# Design review: a minibinder against Rho GTPase-activating protein 15

The target was the Rho-GAP domain of Rho GTPase-activating protein 15 from Bos taurus.

Target sequence: SHLHTLCEREKSTVPRFVKQCIEAVEKRGLDVDGIYRVSGNLATIQKLRFIVNQEEKLNLDDSQWEDIHVVTGALKMFFRDLPEPLFPYSFFEQFVEAIKKQDNNTRIEAIKSLVQKLPPPNRDTMKVLFGHLTKIVARASKNLMSTHSLGIVFGPTLLRAEDESGNMAVHMVYQNQIAELMLSAYDQIF

Starting binder sequence: SLEEALKEFSGASKEEMKRLVSILLEIERILEENDDGFFDEDEEYRRMFEQGREEFRAIIEDYAKRKADEYGDFDSLDEFIDWFEKN

Modelled complex:
């Protein structure tokens, strides 16, 4: 389902699954080495993906989900499975234009302005997700995940160009930079 | 295309190129740590990083060749990257 359709059914601007994953990771994953970078067992991730796609009841405290890398893997897959990415296609070039600005304060102001123009499901889900990721960065001495590392993991997960004919490296540079700035300037953007 | 990417970064500063090296090294770490395809989240995600790795390496190699008068020659791209990261 598209993000807005799912959120309408749930009567919320943030998907329940996103909130559940974040809660689980904040309970038991903040100090885990390589959190979000390390992959969990694919078969178990696909099982969780199926439950989520069927909109079945889910308890991430159940022992079958004890491997936190399954939870983070399924969350990343949730975002990649969206028919339109969290950063909508129509905004992609505007975010790229914003991140290319030479002055850091100008970049932050442009990104903030774009975030404010997003549909509420996209904006609110970004706020919750990036807010969570700042807590991961706060524990980097234990989990070894920096804004740089999370930017590389989440950049291409959250931003995709609609036209796949472009150069992958060029897109990744900007995707990574956008995600990094959203993390490093979280309080200024949200 | 790779040629469009080389053009995009042909005027890159040293600082910009250090960013590209940093991205490449993290991509290579991700690919190595998840080399067992059995634990990959998504084959498309893996393929995207593999393509990115190839393209970043080509861009950095082009830079190293253009800067050979300034930085000297290196026996391999990996030797350049190791030196460049530290200097």

Every structure and outcome here came from computational prediction, and no affinity was measured.

## Round 1: G37E/E41L/E54S

With G37E/E41L/E54S, binding was predicted to be poorer, and the starting design remained the running best. Binder loop residue Glu41 had formed salt bridges with target Lys76 and Arg80; Leu41 instead lay against target Leu42, Ile45, Gln46 and Met77. Binder Glu37 only grazed the target, and position 54 made no lasting contact. The loss could not be assigned to any one swap.

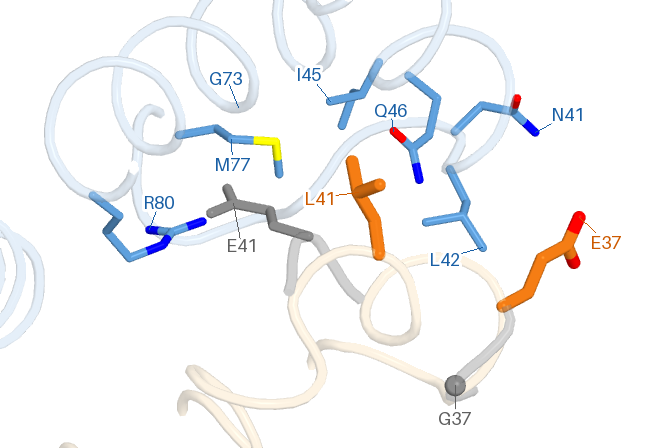
E41L and G37E near target Asn41, Leu42, Met77 and Arg80, with old side chains gray, new ones orange and target residues blue. Here and below, any dashes link polar atoms that lie close in one sampled model; the text goes by what most predictions agree on, which may be fewer bonds.

## Round 2: R19S/D42Q/E55Y

Our calculations indicated that R19S/D42Q/E55Y strongly disfavored complex formation, so it was dropped. Binder Ser19 and Gln42 offered hydrogen bonds in place of salt bridges to target Glu180 and Arg80, respectively. In binder helix 3, Glu55 had hydrogen-bonded to target Asn167 and the backbone of Met168 and Ala169, whereas Tyr55 merely rested against Asn167 and Ala169. Giving up several polar anchors together plausibly explained the large loss.

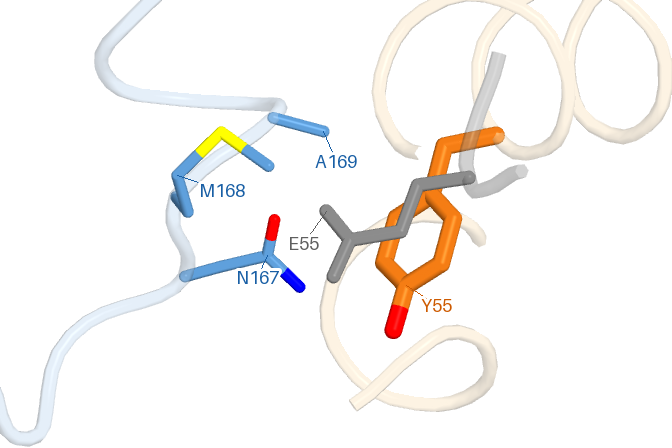
E55Y beside target Asn167, Met168 and Ala169.

## Round 3: D40E/D42E

Once D40E/D42E was introduced, the design became a slightly weaker binder in the model and was set aside. Both loop swaps kept the charge but lengthened the side chain. Binder Glu40 gained contact with target Ser39, while Glu42 lost the salt bridge to target Arg80 and sat near target Asp81. The longer acid may have traded attraction for repulsion.

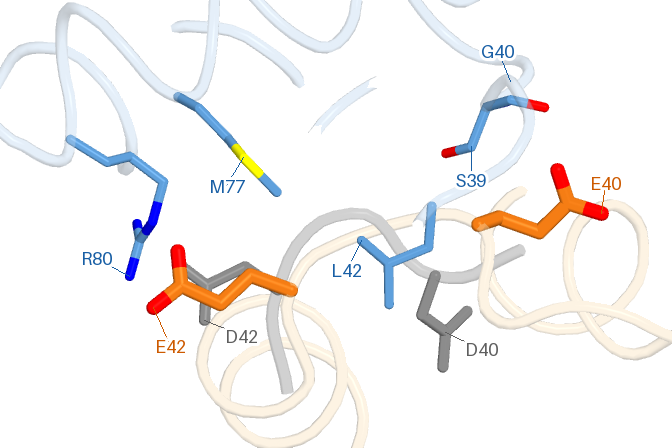
D40E and D42E with target Ser39, Leu42, Met77 and Arg80.

## Round 4: D40Q

Predicted binding for the D40Q variant came out level with the running best, which stayed in place. Binder Asp40 had only brushed target Ser39 and Leu42, and Gln40 settled against Leu42. Elsewhere, contacts came and went, including a loss of packing between binder Leu20 and target Val173, with no apparent net benefit.

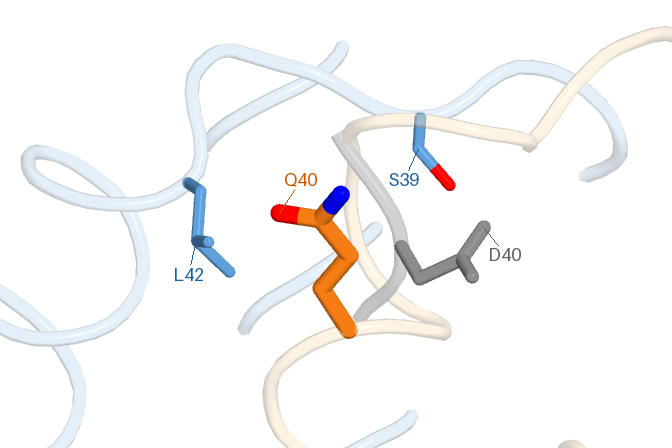
D40Q next to target Ser39 and Leu42.

## Round 5: E8V

Against the target, the E8V form was predicted to perform on a par with the running best and was not kept. In binder helix 1, Val8 preserved the packing on target Val170 but could not reproduce the glutamate's hydrogen bond to target Tyr174. That bond therefore appeared dispensable.

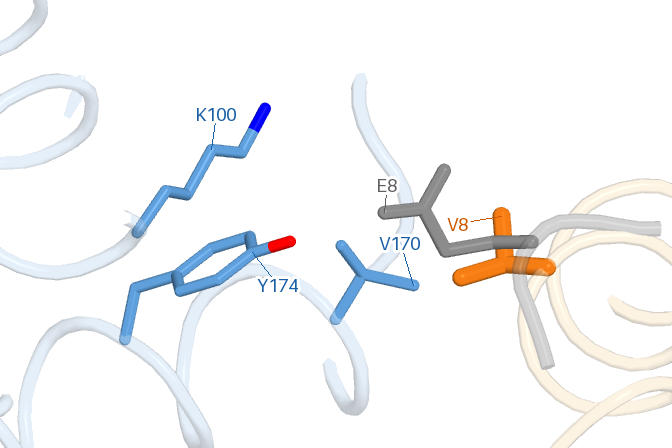
E8V with target Lys100, Val170 and Tyr174.

## Round 6: E41W

E41W left predicted affinity essentially unchanged and was not carried forward. Binder Trp41 made a hydrogen bond to target Ser39 in place of the salt bridges to target Lys76 and Arg80. This single swap suggested that those bridges were replaceable when made from position 41, perhaps because the loop could rearrange.

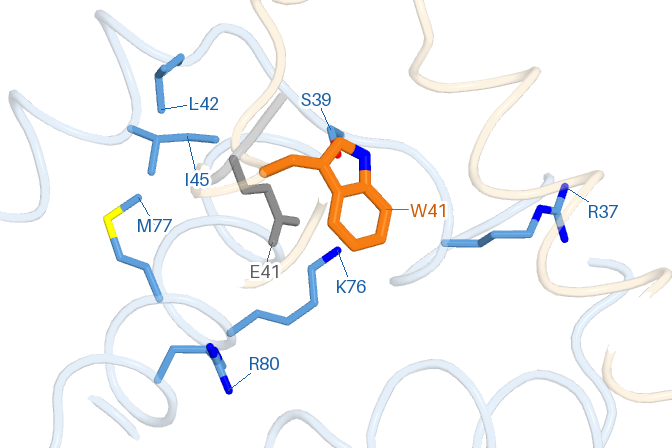
E41W among target Ser39, Leu42, Lys76 and Arg80.

## Round 7: F38L/Q51W/I59V

With F38L/Q51W/I59V, binding was expected to be poorer, and the swaps were discarded. In binder helix 3, Gln51 had touched target Met168, and the larger Trp51 also covered target Glu164, Ser165 and Gly166. Binder Leu38 gained a backbone hydrogen bond with target Leu42, while Val59 lost a marginal contact with target Ala169. Binder Arg19 also lost its hold on target Gln177 and Glu180, but the contacts identified no clear cause.

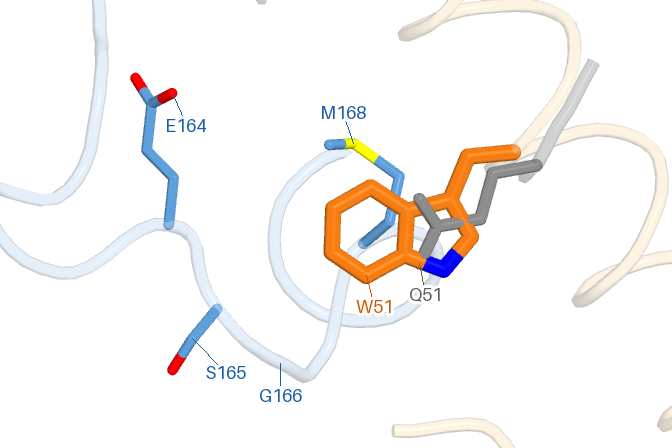
Q51W alongside target Glu164, Ser165, Gly166 and Met168.

## Round 8: F38M/F39L/E41Y

Our calculations indicated that F38M/F39L/E41Y was neutral toward complex formation, leaving the running best unchanged. The binder's two phenylalanines had lain near target Asn41; their replacements hydrogen-bonded through the backbone to target Ser39. Binder Tyr41 still leaned on target Lys76 but formed no salt bridges, again suggesting that this position did not need a charge.

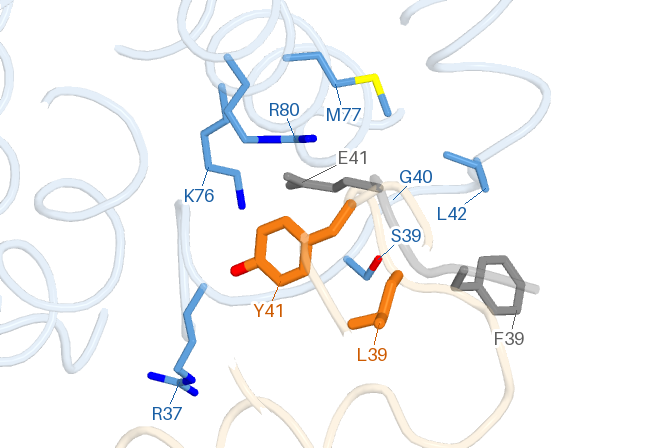
E41Y and F39L with target Ser39, Leu42, Lys76 and Arg80.

## Round 9: E33D/K67N/G72D

Once E33D/K67N/G72D was introduced, modelled binding was neither tighter nor weaker, and the starting design was retained. In binder helix 2, the shorter Asp33 kept the salt bridge to target Arg37, so either acid seemed adequate. Binder positions 67 and 72 had no persistent target contact before or after.

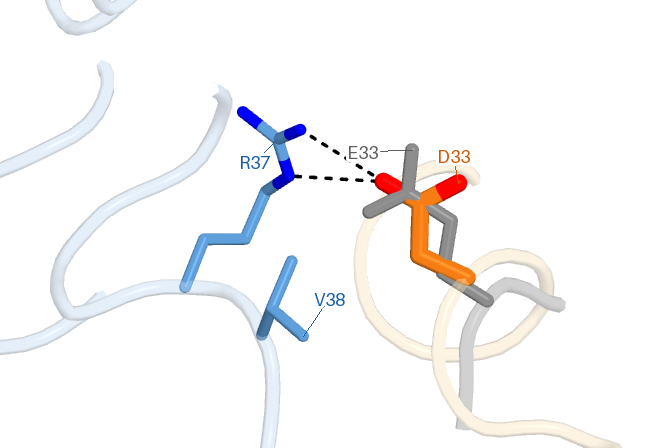
E33D beside target Arg37 and Val38.

## Round 10: Y45E

Predicted binding for the Y45E variant showed a gain, making it the new running best. In binder helix 3, Tyr45 had lain against target Arg80 and hydrogen-bonded to the backbone of target Val153. Glu45 instead formed salt bridges with both Lys76 and Arg80 of the target.

As the only swap, it could be credited with the gain. An acid probably suited this basic patch better than an aromatic ring, and the helix may have positioned the charge more steadily than the binder's loop did at position 41.

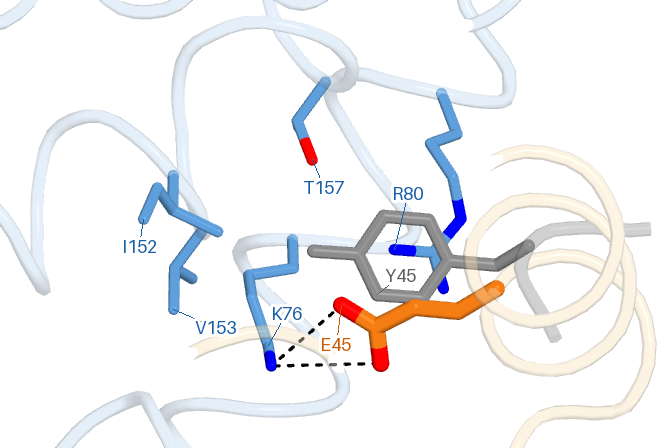
Y45E with target Lys76, Arg80 and Val153.

## Round 11: S1Q/R29E/D40Y

Against the target, the S1Q/R29E/D40Y form was computed to perform worse than the running best and was dropped. Binder Arg29 had packed against target Arg37 despite their like charges; Glu29 hardly reached it and formed no salt bridge. Binder Tyr40 lost the aspartate's hydrogen bond and packing with target Asn41. These losses may have outweighed the new hydrogen bonds from binder Gln1 to target Ser165 and Asn167.

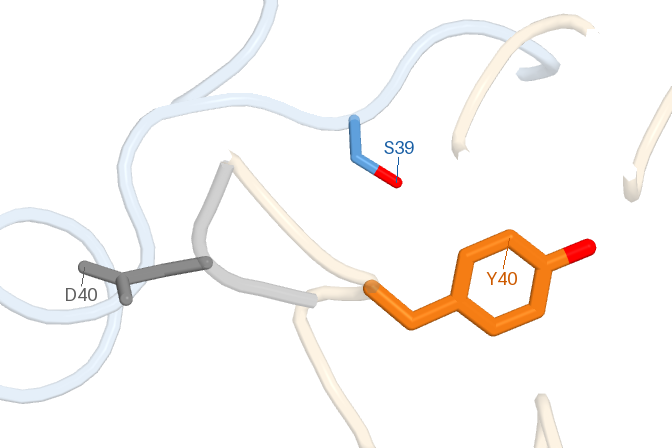
D40Y near target Ser39, with the old binder laid onto the new pose.

## Round 12: F39L/D42I

F39L/D42I lowered predicted affinity, so the Y45E design remained the running best. Binder position 39 had no stable target contact with either side chain. Binder Ile42 gave up the salt bridge to target Arg80 and only skimmed target Gln46. The missing bridge was the likelier cause, in line with rounds 2 and 3, although none of these rounds isolated it.

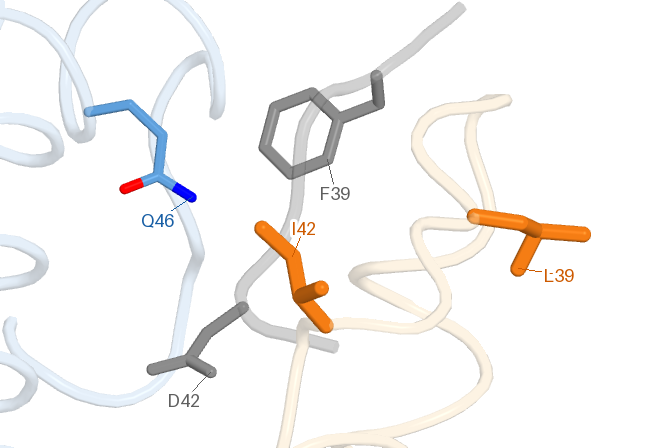
D42I and F39L with target Gln46, the old binder superimposed on the new pose.

## Round 13: E8L/D40Q/E41L

With E8L/D40Q/E41L, binding was predicted to be better, and all three swaps joined Y45E in the running best. Binder Leu8 kept contact with target Val170 while shedding polar links to target Lys100 and Tyr174. Binder Gln40 exchanged contacts with target Asn41 for hydrogen bonds to the backbone of target Ser39 and Leu42, plus packing on Leu42. Position 41 stayed peripheral, but binder Phe39 now met target Val38 and His69, and binder Asp42 met target Met77.

A better-seated loop was a plausible explanation. Since D40Q alone had been neutral and E41L had belonged to a losing set, the benefit may have depended on the combination or on Glu45.

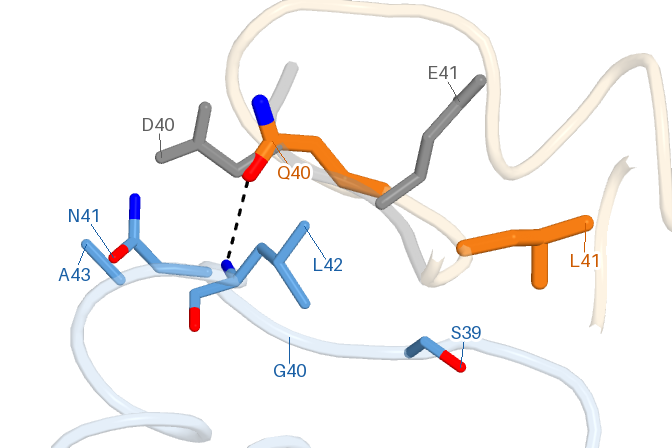
D40Q and E41L along target Ser39, Gly40, Asn41 and Leu42.

## Round 14: S1L/L8V/I27V

Our calculations indicated that S1L/L8V/I27V disfavored complex formation, and it was rejected. The direct contacts did not explain this: binder Val8 still touched target Val170, and binder positions 1 and 27 remained marginal. Farther away, binder Gln40 lost its hydrogen bonds to target Ser39 and Leu42, suggesting a possible indirect effect on the loop.

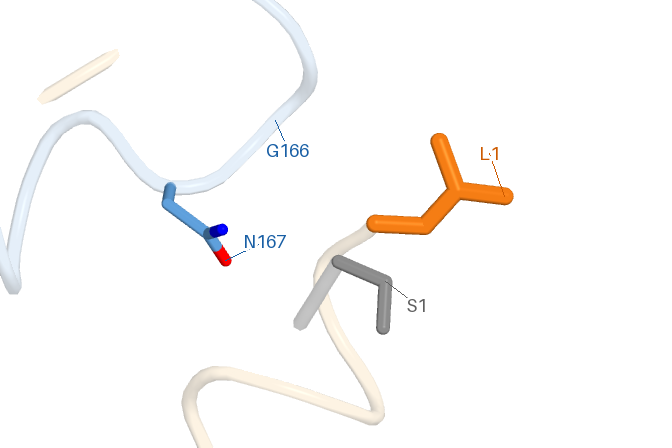
S1L near target Gly166 and Asn167.

## Round 15: R19Y/G37E

Once R19Y/G37E was introduced, the design became a slightly tighter binder in the prediction and took over as the running best. By this stage, Arg19 in binder helix 2 had only a glancing contact with target Gln177. Tyr19 packed against target His148, Gln177 and Glu180 and hydrogen-bonded to Glu180, a fit that suited a ring with a polar tip. Binder Glu37 added a backbone hydrogen bond to target Asn41, so either swap could have supplied the small gain.

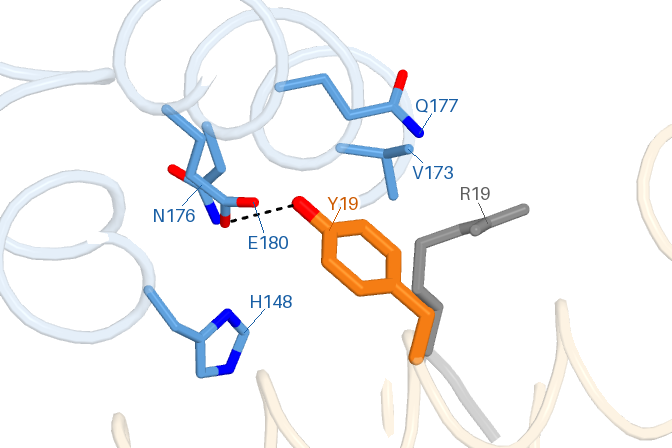
R19Y among target His148, Gln177 and Glu180.

## Round 16: D35S/F39A/F49Y

For the D35S/F39A/F49Y variant, computed binding showed parity with the running best, and the swaps were not adopted. Binder position 35 stayed clear of the target, and Ala39 lost most of the contact with target Val38. Binder Tyr49 kept its packing on target Met172 and added a hydrogen bond to the backbone of target Ile152. Binder Glu45 also lost its bridge to target Lys76. These changes may have cancelled, or each may have mattered little.

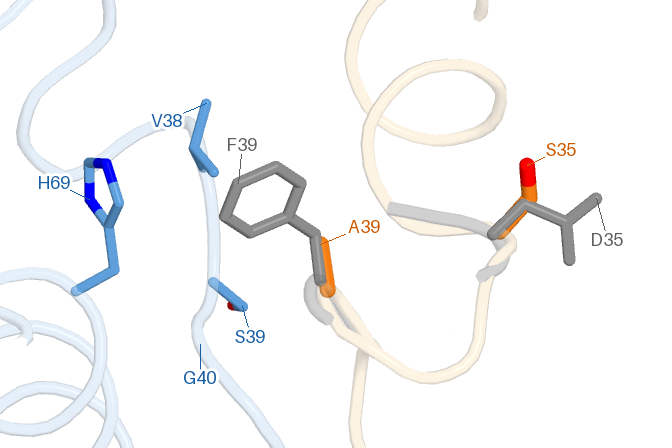
F39A and D35S with target Val38, Ser39, Gly40 and His69.

## The best design

The best design came from round 15 and carried E8L/R19Y/G37E/D40Q/E41L/Y45E. It was predicted to bind far better than the starting design, with a confidently modelled interface.

Final binder sequence: SLEEALKLFSGASKEEMKYLVSILLEIERILEENDDEFFQLDEEERRMFEQGREEFRAIIEDYAKRKADEYGDFDSLDEFIDWFEKN

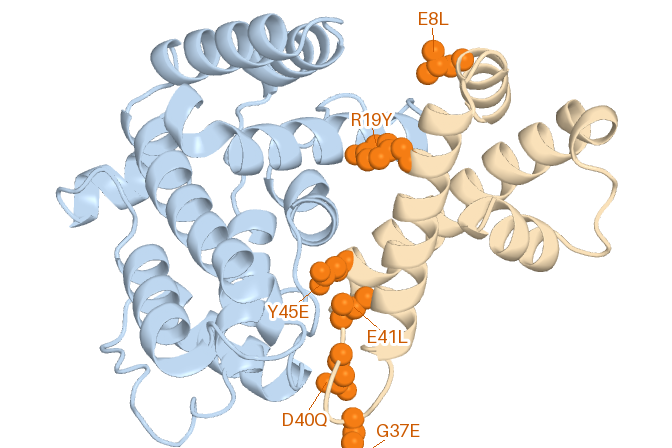
The whole final complex, with the target pale blue, the binder pale orange and side chains that differ from the start as orange spheres.

## What this target wants from a binder

The predictions favored acids facing the target's Lys76 and Arg80. Glutamate at binder position 45 had the clearest support, and every set that replaced binder Asp42 fared worse, if only slightly with glutamate. Either acid at binder position 33 paired with target Arg37.

The favored designs also covered the target's hydrophobic surface around Ile152 and Met168 to Val173, using binder Leu20, Ile23, Met48, Phe49 and Phe56. Around that surface, binder Ser22, Glu26 and Glu55 hydrogen-bonded to target His148, Ser149 and Asn167, respectively. Most of these positions were never varied, so their importance was inferred from contacts. Binder Leu8 against target Val170, Tyr19 near target Glu180 and Gln40 along the target's Ser39 to Leu42 stretch were favored only in combinations.

The predictions argued against removing binder Asp42 or stripping several polar anchors at once. Sets that added bulk at binder position 51 or reversed the charge at position 29 also lost ground, so extra contacts and opposite charges were not enough to ensure better predicted binding.